Side-chain swaps in a minibinder against a Sphingomonas hydrolase

One arginine on a helix of the target, an SGNH/GDSL hydrolase family protein from an unclassified Sphingomonas, sat among hydrophobic and acidic side chains of a 64-residue minibinder. All structures and binding changes described here were computed, not measured at the bench.

Target, possibly one domain of the protein: MVVAYGDSITDASSCAEDAPVQCRWGDVLGRRFAQAAMPHVVVTQAIGGNRLLNRGRGPSALERFDRDVLAVPGVSHVLLLEGVNDLAGIGPDNPIGAEDLIAGYRQIVARAREHHLKIFISPILPWKNSSRHTAEREEVRLAVNNWIRTSGAFDAVIEFDRVVADPADPSQIAARYNTGDSLHPNADGKIAMANAIDLGLFRDAPRHTYQANMTGCEKSATSPTNAHISSTRGRVSPRRH

Starting binder: DYELDVSLYEMPDMPDKLLQTIVIHYIDDNGNEQVKYYFADVPKDKAEEIKQETYNAMAEKLRQ

The two are predicted to dock like this:
């Protein structure tokens, strides 16, 4: 199972009326797998307005990861596209910066790797001219996207942001892919996003799992196996007066 | 009541540090589930000490 994990950009289906099936980029990817005779199936786990860090609409991506990703039978890969609704929510009541989003992405990576999942990410899509875009929020998007590309934290980076970007101004969605709100890609945009995915990313079996079954192979596990180190947990009750 | 979790994770992009994650789970006065996350980078050589200190400080704050 491959989980398409995200918000309205991942959940929204704005197909042309004559389209034979759903046009979510995860649906297009699933059809690409079938056409390539690959056994992979895509499950879309997306909530319109969803945030990485906090409750925008529904539980945050951090909060719902166990329910919506780990609980999917036979999950092996996660493709994350989250963060634009976190940007849209920056304000006095939610003073998050790039470091907060980066820490949230690191937590997703840690959980995925603890459970031997491949974790792929897209940088946050262009959104200039959308109703909640500001220069300050755009600076956060650019800092996060630079970290996504340069950190080496993910098993792959899938550059959906570049796929749908206006070549004259990469801060905005290209007109041919814009639903009109400068935030959501249309059907052509979602198809272009899904077609940009290298299917070779899904053919690699976890080498660690294969070697763990071999007699006499005691040393040098080649993949990260456990990101979690330790916890201190407890129940805390407020004092009574 | 609060459920308080302070956990340490490896970070693939910062091998000299660990990610400390604070999770506070509670039911608010309206009966709604609330979950709060706080993050810090901590030095590996002090990480267990910092985790325990963070837990104790946060637990005291939540008791108030």
């Amino acid at each position: 199972m491959v989980v398409a994990y995200g918000d309205s950009i991942t959940d929204a289906s704005s197909c042309a009326e004559d389209a034979p099936v759903q046009c979510r980029w995860g649906d297009v990817l699933g059809r690409r797998f079938a056409q390539a005779a690959m056994p992979h199936v895509v499950v879309t786990q997306a909530i319109g307005g969803n945030r990485l860090l906090n409750r925008g609409r529904g539980p945050s991506a951090l909060e719902r990861f166990d329910r919506d990703v780990l609980a999917v039978p036979g999950v092996s890969h996660v493709l994350l596209l989250e963060g634009v609704n976190d940007l849209a929510g920056i304000g006095p009541d939610n003073p998050i910066g790039a470091e907060d989003l980066i820490a949230g992405y690191r937590q997703i990576v840690a959980r995925a790797r603890e459970h031997h999942l491949k974790i792929f990410i897209s940088p946050i899509l262009p959104w200039k001219n959308s109703s909640r875009h500001t220069a300050e929020r755009e600076e956060v998007r650019l800092a996060v996207n630079n970290w996504i590309r340069t950190s080496g934290a993910f098993d792959a980076v899938i550059e959906f942001d570049r796929v749908v970007a206006d070549p004259a101004d990469p801060s905005q969605i290209a007109a041919r892919y814009n639903t009109g709100d400068s935030l959501h890609p249309n059907a052509d945009g979602k198809i272009a996003m899904a077609n940009a995915i290298d299917l070779g990313l899904f053919r690699d079996a976890p080498r660690h799992t294969y070697q763990a079954n071999m007699t006499g192979c005691e040393k040098s596990a080649t993949s990260p196996t456990n990101a979690h180190i330790s916890s201190t947990r407890g129940r805390v009750s407020p004092r009574r007066h | 009541d609060y459920e308080l979790d302070v956990s340490l994770y490896e970070m693939p992009d910062m091998p000299d540090k660990l990610l400390q994650t604070i999770v506070i789970h509670y039911i608010d006065d309206n009966g709604n589930e609330q979950v709060k996350y706080y993050f810090a980078d901590v030095p590996k050589d002090k990480a267990e000490e910092i985790k325990q200190e963070t837990y104790n400080a946060m637990a005291e704050k939540l008791r108030q």

That arginine was R106, and it formed salt bridges with the binder's D13 and D41. Nearby, the binder's first strand paired with the target strand running from I229 to V236. Its third strand lay against the target's L62, E63 and A103 to Q107, while its helix reached the target's S230 to R239. Each step made one swap in the working design, the best binder so far, and was compared with it.

L8I gave a predicted gain. Position 8, in the binder's first strand, kept its backbone hydrogen bonds to the target's I229 and S230, and the new side chain also packed against I229. Isoleucine branches close to the backbone and suits strands, which may have helped. I8 entered the working design.

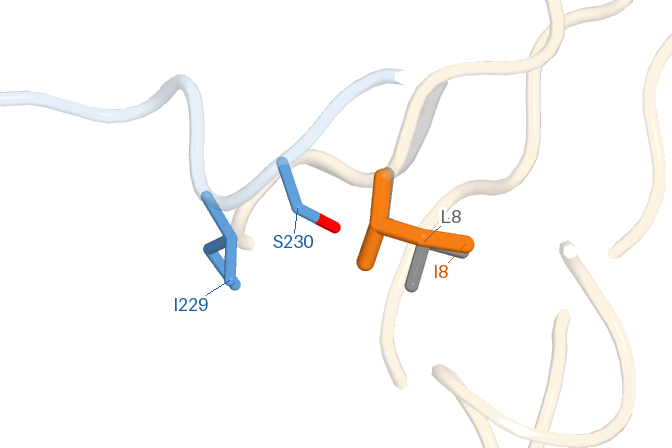
L8I beside the target's I229 and S230, with the old side chain gray, the new one orange and target residues blue. Each close-up shows one of several predicted models, with close polar atoms joined by dashes; the discussion ignores those that don't recur across predictions.

E10A scored below the working design. In the loop after the first strand, E10 had hydrogen-bonded through its backbone to the target's A227 and rested against A227 and I229. Alanine kept the bond but lost the packing, so the length of glutamate probably mattered. E10 stayed.

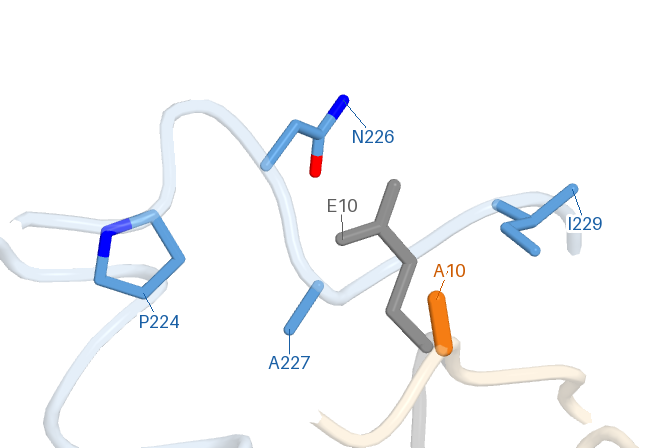
E10A with the target's P224, N226, A227 and I229.

Y37H caused a large predicted loss. Y37, in the binder's third strand, had lain against the target's L62 and E63 and hydrogen-bonded to the L62 backbone. The variant could not be placed reliably, so its contacts were unknown. The smaller, more polar histidine ring may have covered this patch poorly.

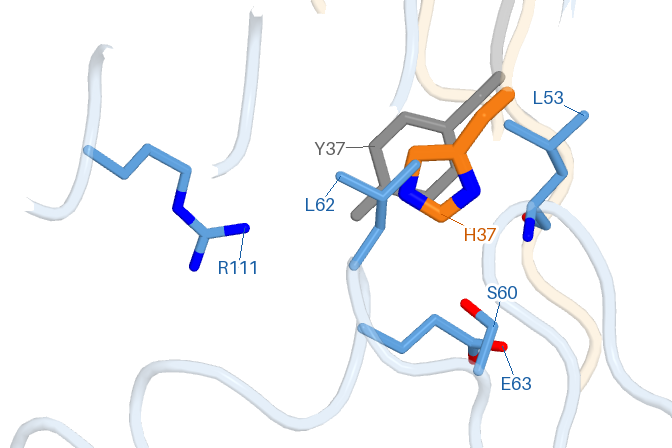
Y37H near the target's L62, E63 and R111.

With Y37L, predicted affinity decreased sharply, and no dependable pose emerged. Leucine is hydrophobic but lacks tyrosine's ring and hydroxyl. Together, the two swaps suggested that the patch at the target's L62 needed tyrosine's size, its hydrogen bonding or both. Y37 was retained.

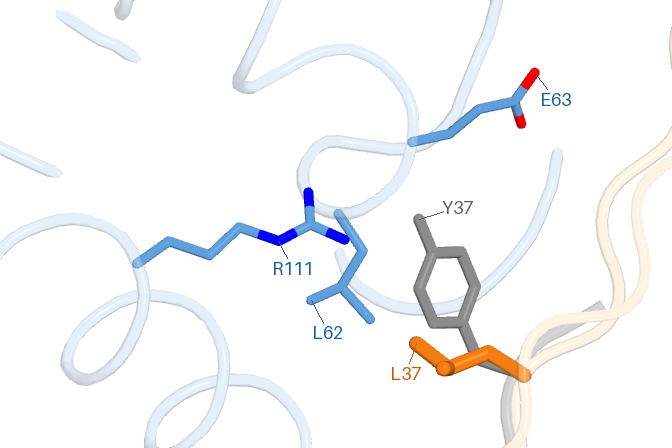
Y37L laid onto the earlier design's pose, with the target's L62, E63 and R111.

D13N made a much poorer predicted binder. The loop residue D13 had formed a salt bridge with the target's R106, hydrogen-bonded to W147 and packed on W147 and S151. Asparagine held no stable contact, and the binder shifted, with its M11 and P12 leaving R106. Since the two side chains are nearly the same shape, the negative charge was probably what anchored this loop. D13 was kept.

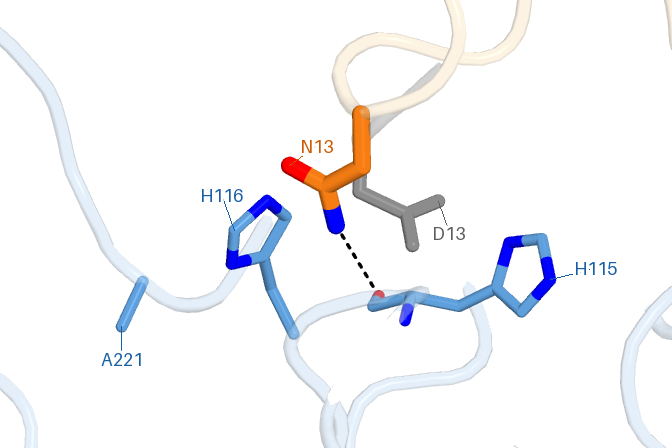
D13N with the old binder laid onto the new pose, near the target's H115, H116 and A221.

I8F scored far below the working design. The backbone bonds survived, but phenylalanine did not pack on the target's I229, and the binder's P12 lost touch with R106 and A153. A bulky ring may have fitted badly here and disturbed the following loop. I8 remained.

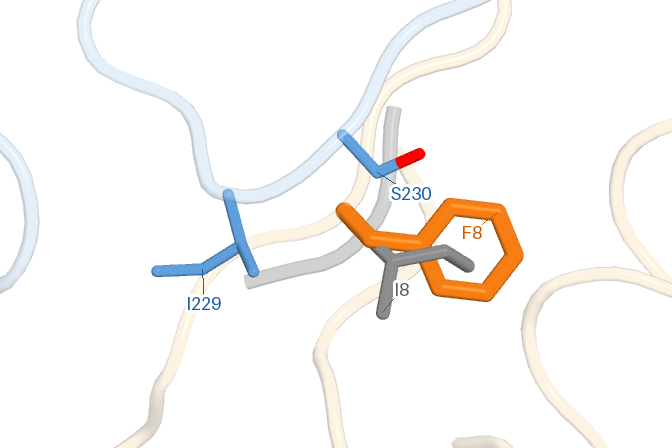
I8F beside the target's I229 and S230.

Y55H brought a large predicted loss. From the binder's helix, Y55 had covered the target's T232 and R233 and hydrogen-bonded to the backbone of G234. Histidine touched only T232, and the binder's A59 came away from the target's V236. The smaller, more polar ring seemed a poor cover for this strand, and the swap was dropped.

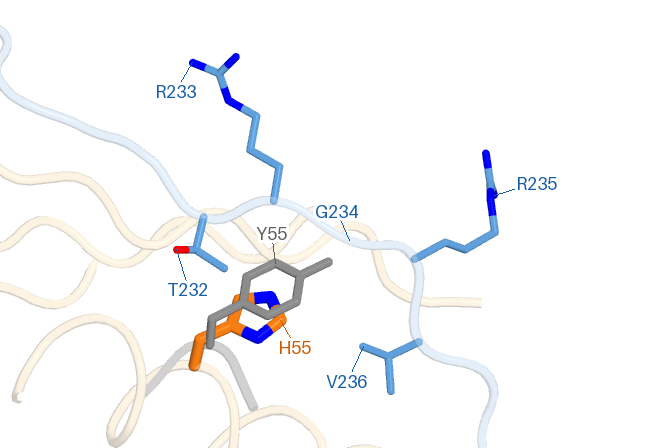
Y55H along the target strand from T232 to V236.

F39V lowered predicted affinity steeply. F39, in the third strand, had packed among the target's L62, A103, G104 and Q107. With valine the binder moved, and position 39 met the target's R67 instead. Valine was probably too short to fill the original spot, so F39 stayed.

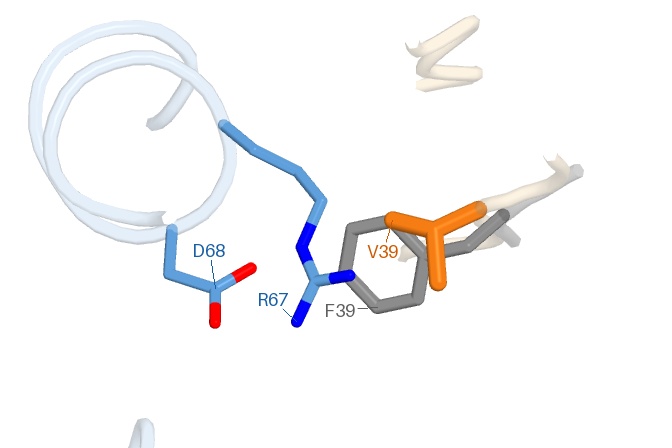
F39V with the old binder laid onto the new pose, near the target's R67 and D68.

Y9W increased predicted affinity. At the end of the first strand, Y9 had touched the target's Q107, A110, A227 and H228. Tryptophan kept those contacts, extended along the helix to R111 and E114, and added a hydrogen bond to Q107. The broader ring and its NH donor apparently outweighed the loss of a hydrogen bond from the binder's S7 to the target's S231. The working design now carried L8I/Y9W.

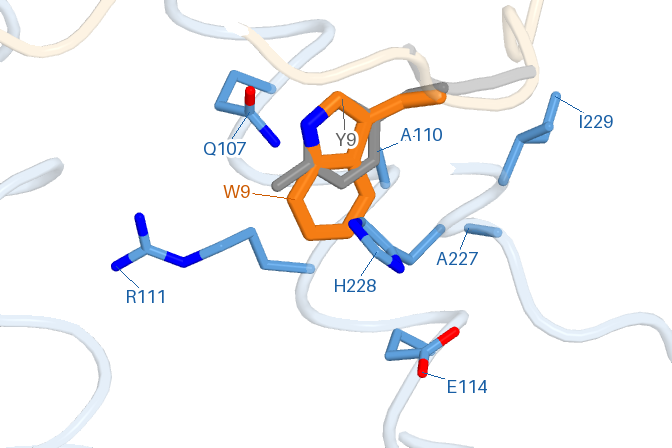
Y9W with the target's Q107, A110, R111, E114, A227 and H228.

E48I was a far poorer predicted binder. E48, on the binder's helix, had hydrogen-bonded to the target's S230, which an isoleucine side chain cannot do. No trustworthy pose was found, so it was unclear whether the missing bond or a disturbed helix was responsible. E48 was retained.

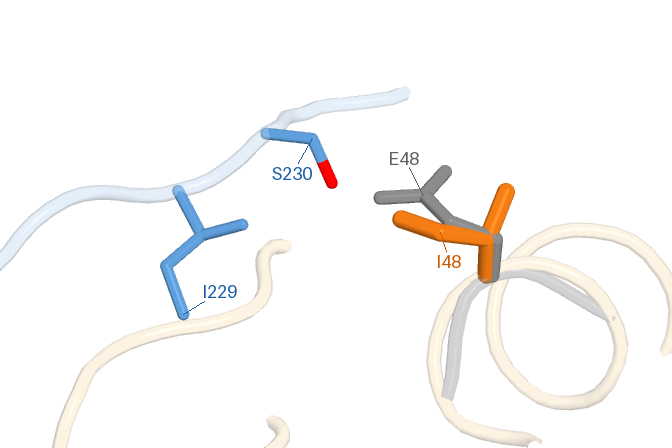
E48I laid onto the earlier design's pose, beside the target's I229 and S230.

L19S led to a predicted loss. From the second strand, L19 had packed against the target's R106 and Q107, whereas serine made no lasting contact. The binder's W9 also lost its hydrogen bond to Q107. Leucine likely covered the hydrocarbon parts of these long polar side chains and helped hold Q107 in place. L19 stayed.

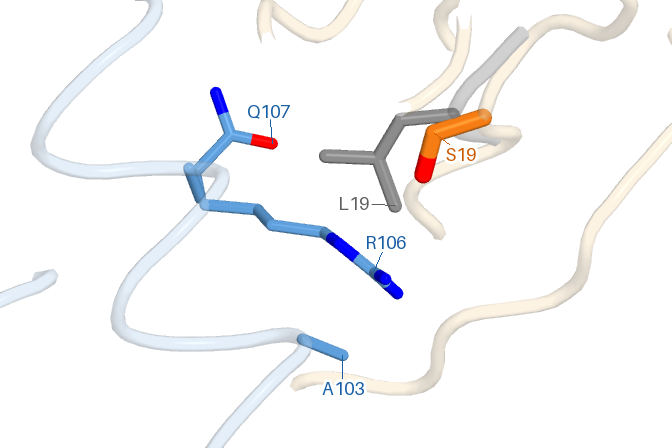
L19S near the target's A103, R106 and Q107.

I8L left predicted affinity about unchanged. Restoring leucine removed the packing on the target's I229 but preserved the backbone bonds. With W9 present, the earlier advantage of isoleucine was no longer evident, so that packing did not appear essential. The working design kept I8.

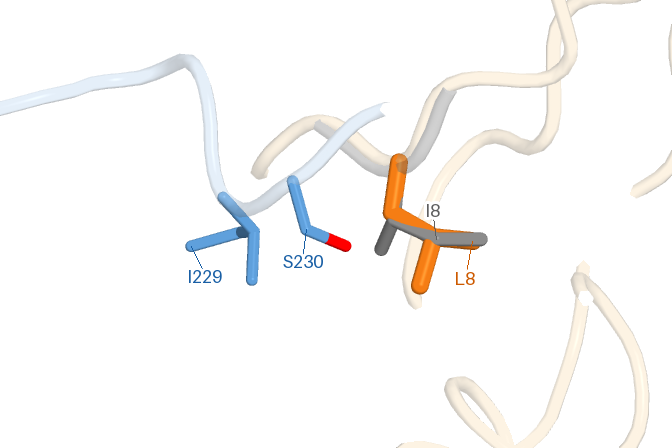
I8L beside the target's I229 and S230.

I8S scored below the working design and was set aside. Serine also kept the backbone bonds and lost the packing on the target's I229. Because leucine had done the same without penalty, the contacts did not explain the result. A small polar side chain may have supported the binder's own fold less well.

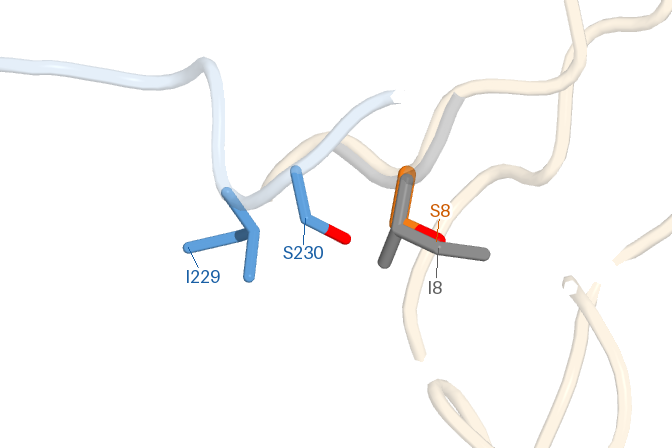
I8S beside the target's I229 and S230.

I8Y decreased predicted affinity. The strand pairing held at position 8, but the packing on the target's I229 disappeared, as did hydrogen bonds from the binder's E48 to S230 and from its K51 to T232. The ring may have displaced the binder's helix. Across these variants, position 8 appeared to prefer a medium-sized aliphatic side chain, and I8 stayed.

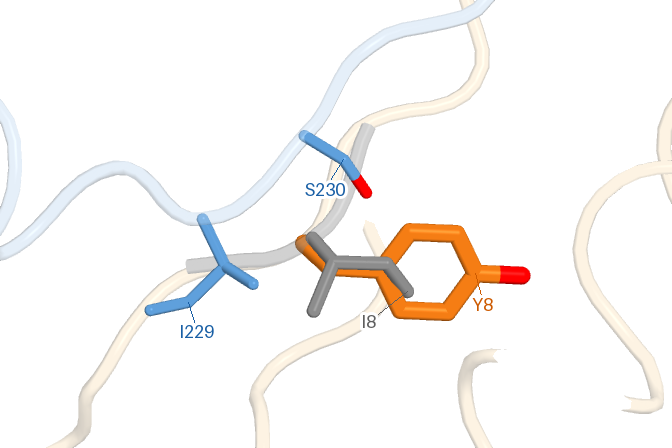
I8Y beside the target's I229 and S230.

P12F produced a large predicted loss. P12 had nestled against the target's V109 and A153, and the variant had no reliable pose. Phenylalanine may have been too large for that space, or the loop may have needed proline's rigidity to present the neighboring D13. P12 was kept.

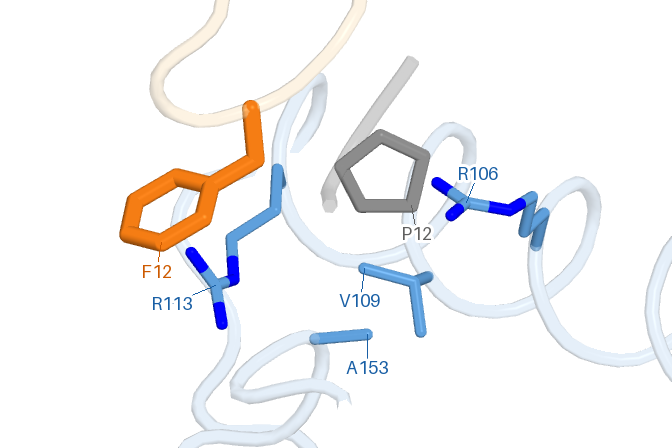
P12F with the target's R106, V109, R113 and A153.

E3I scored about level with the working design. Early in the first strand, E3 had only grazed the target's G234, while isoleucine packed on R233 and R235. Added contact brought no clear benefit, perhaps because it came at the cost of a negative charge near those arginines. E3 remained.

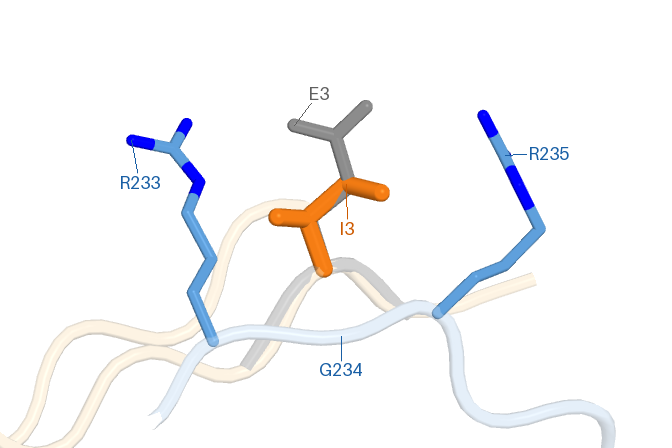
E3I beside the target's R233, G234 and R235.

Y55F made no clear difference to predicted affinity. Phenylalanine lost the hydrogen bond to the target's G234 backbone but packed along T232, R233 and G234. Set beside Y55H, this suggested that the broad hydrophobic ring mattered more than the hydroxyl. The working design kept Y55.

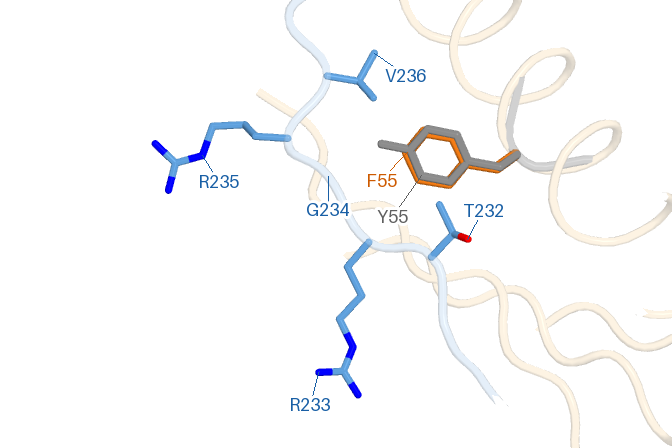
Y55F along the target strand from T232 to V236.

F39Y scored far below the working design and could not be docked with confidence. The swap added only a hydroxyl to the ring that had sat among the target's L62, A103, G104 and Q107. That spot may have lacked room or a partner for a polar group. As valine had also fared badly, phenylalanine appeared to be a close fit, and it stayed.

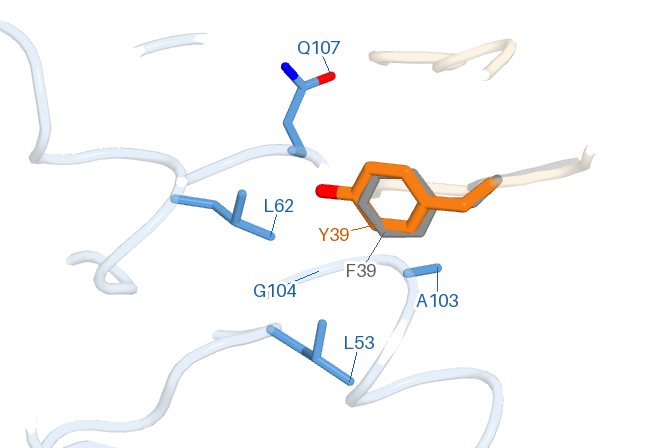
F39Y laid onto the earlier design's pose, with the target's L53, L62, A103, G104 and Q107.

The best design overall carried L8I/Y9W. It was a far better predicted binder than the start, and its interface was modelled with confidence.

Final binder: DYELDVSIWEMPDMPDKLLQTIVIHYIDDNGNEQVKYYFADVPKDKAEEIKQETYNAMAEKLRQ

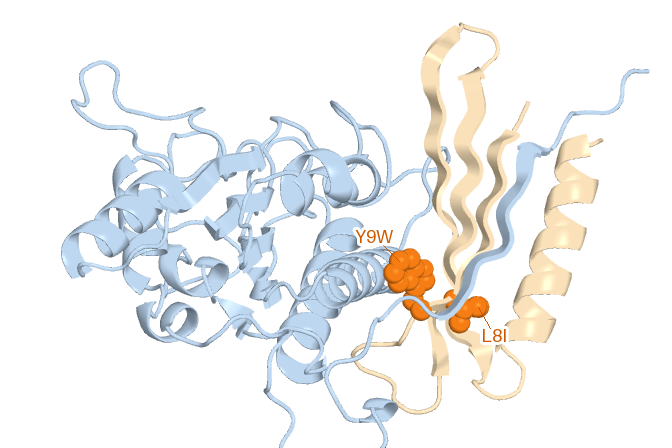
The whole final complex, with the target pale blue, the binder pale orange and the side chains that differ from the start as orange spheres.

For this target, the predictions favored a binder strand paired with I229 to V236, carrying isoleucine or leucine at position 8 and tryptophan at 9 to reach along the target helix from Q107 to E114. In the following loop, they favored glutamate's length at 10, proline at 12 and a negative charge at 13 facing the target's R106. They also favored the binder's L19 against R106 and Q107, its Y37 and F39 around L62, its E48 as a partner for S230, and tyrosine or phenylalanine at 55. Position 3 accepted either glutamate or isoleucine.

The changes to avoid, by the same predictions, were aromatic rings or serine at 8, a bulky ring at 12, loss of charge at 13, a hydroxyl on the ring at 39 and a hydrophobic replacement at 48, along with smaller side chains at 10, 19, 37, 39 and 55.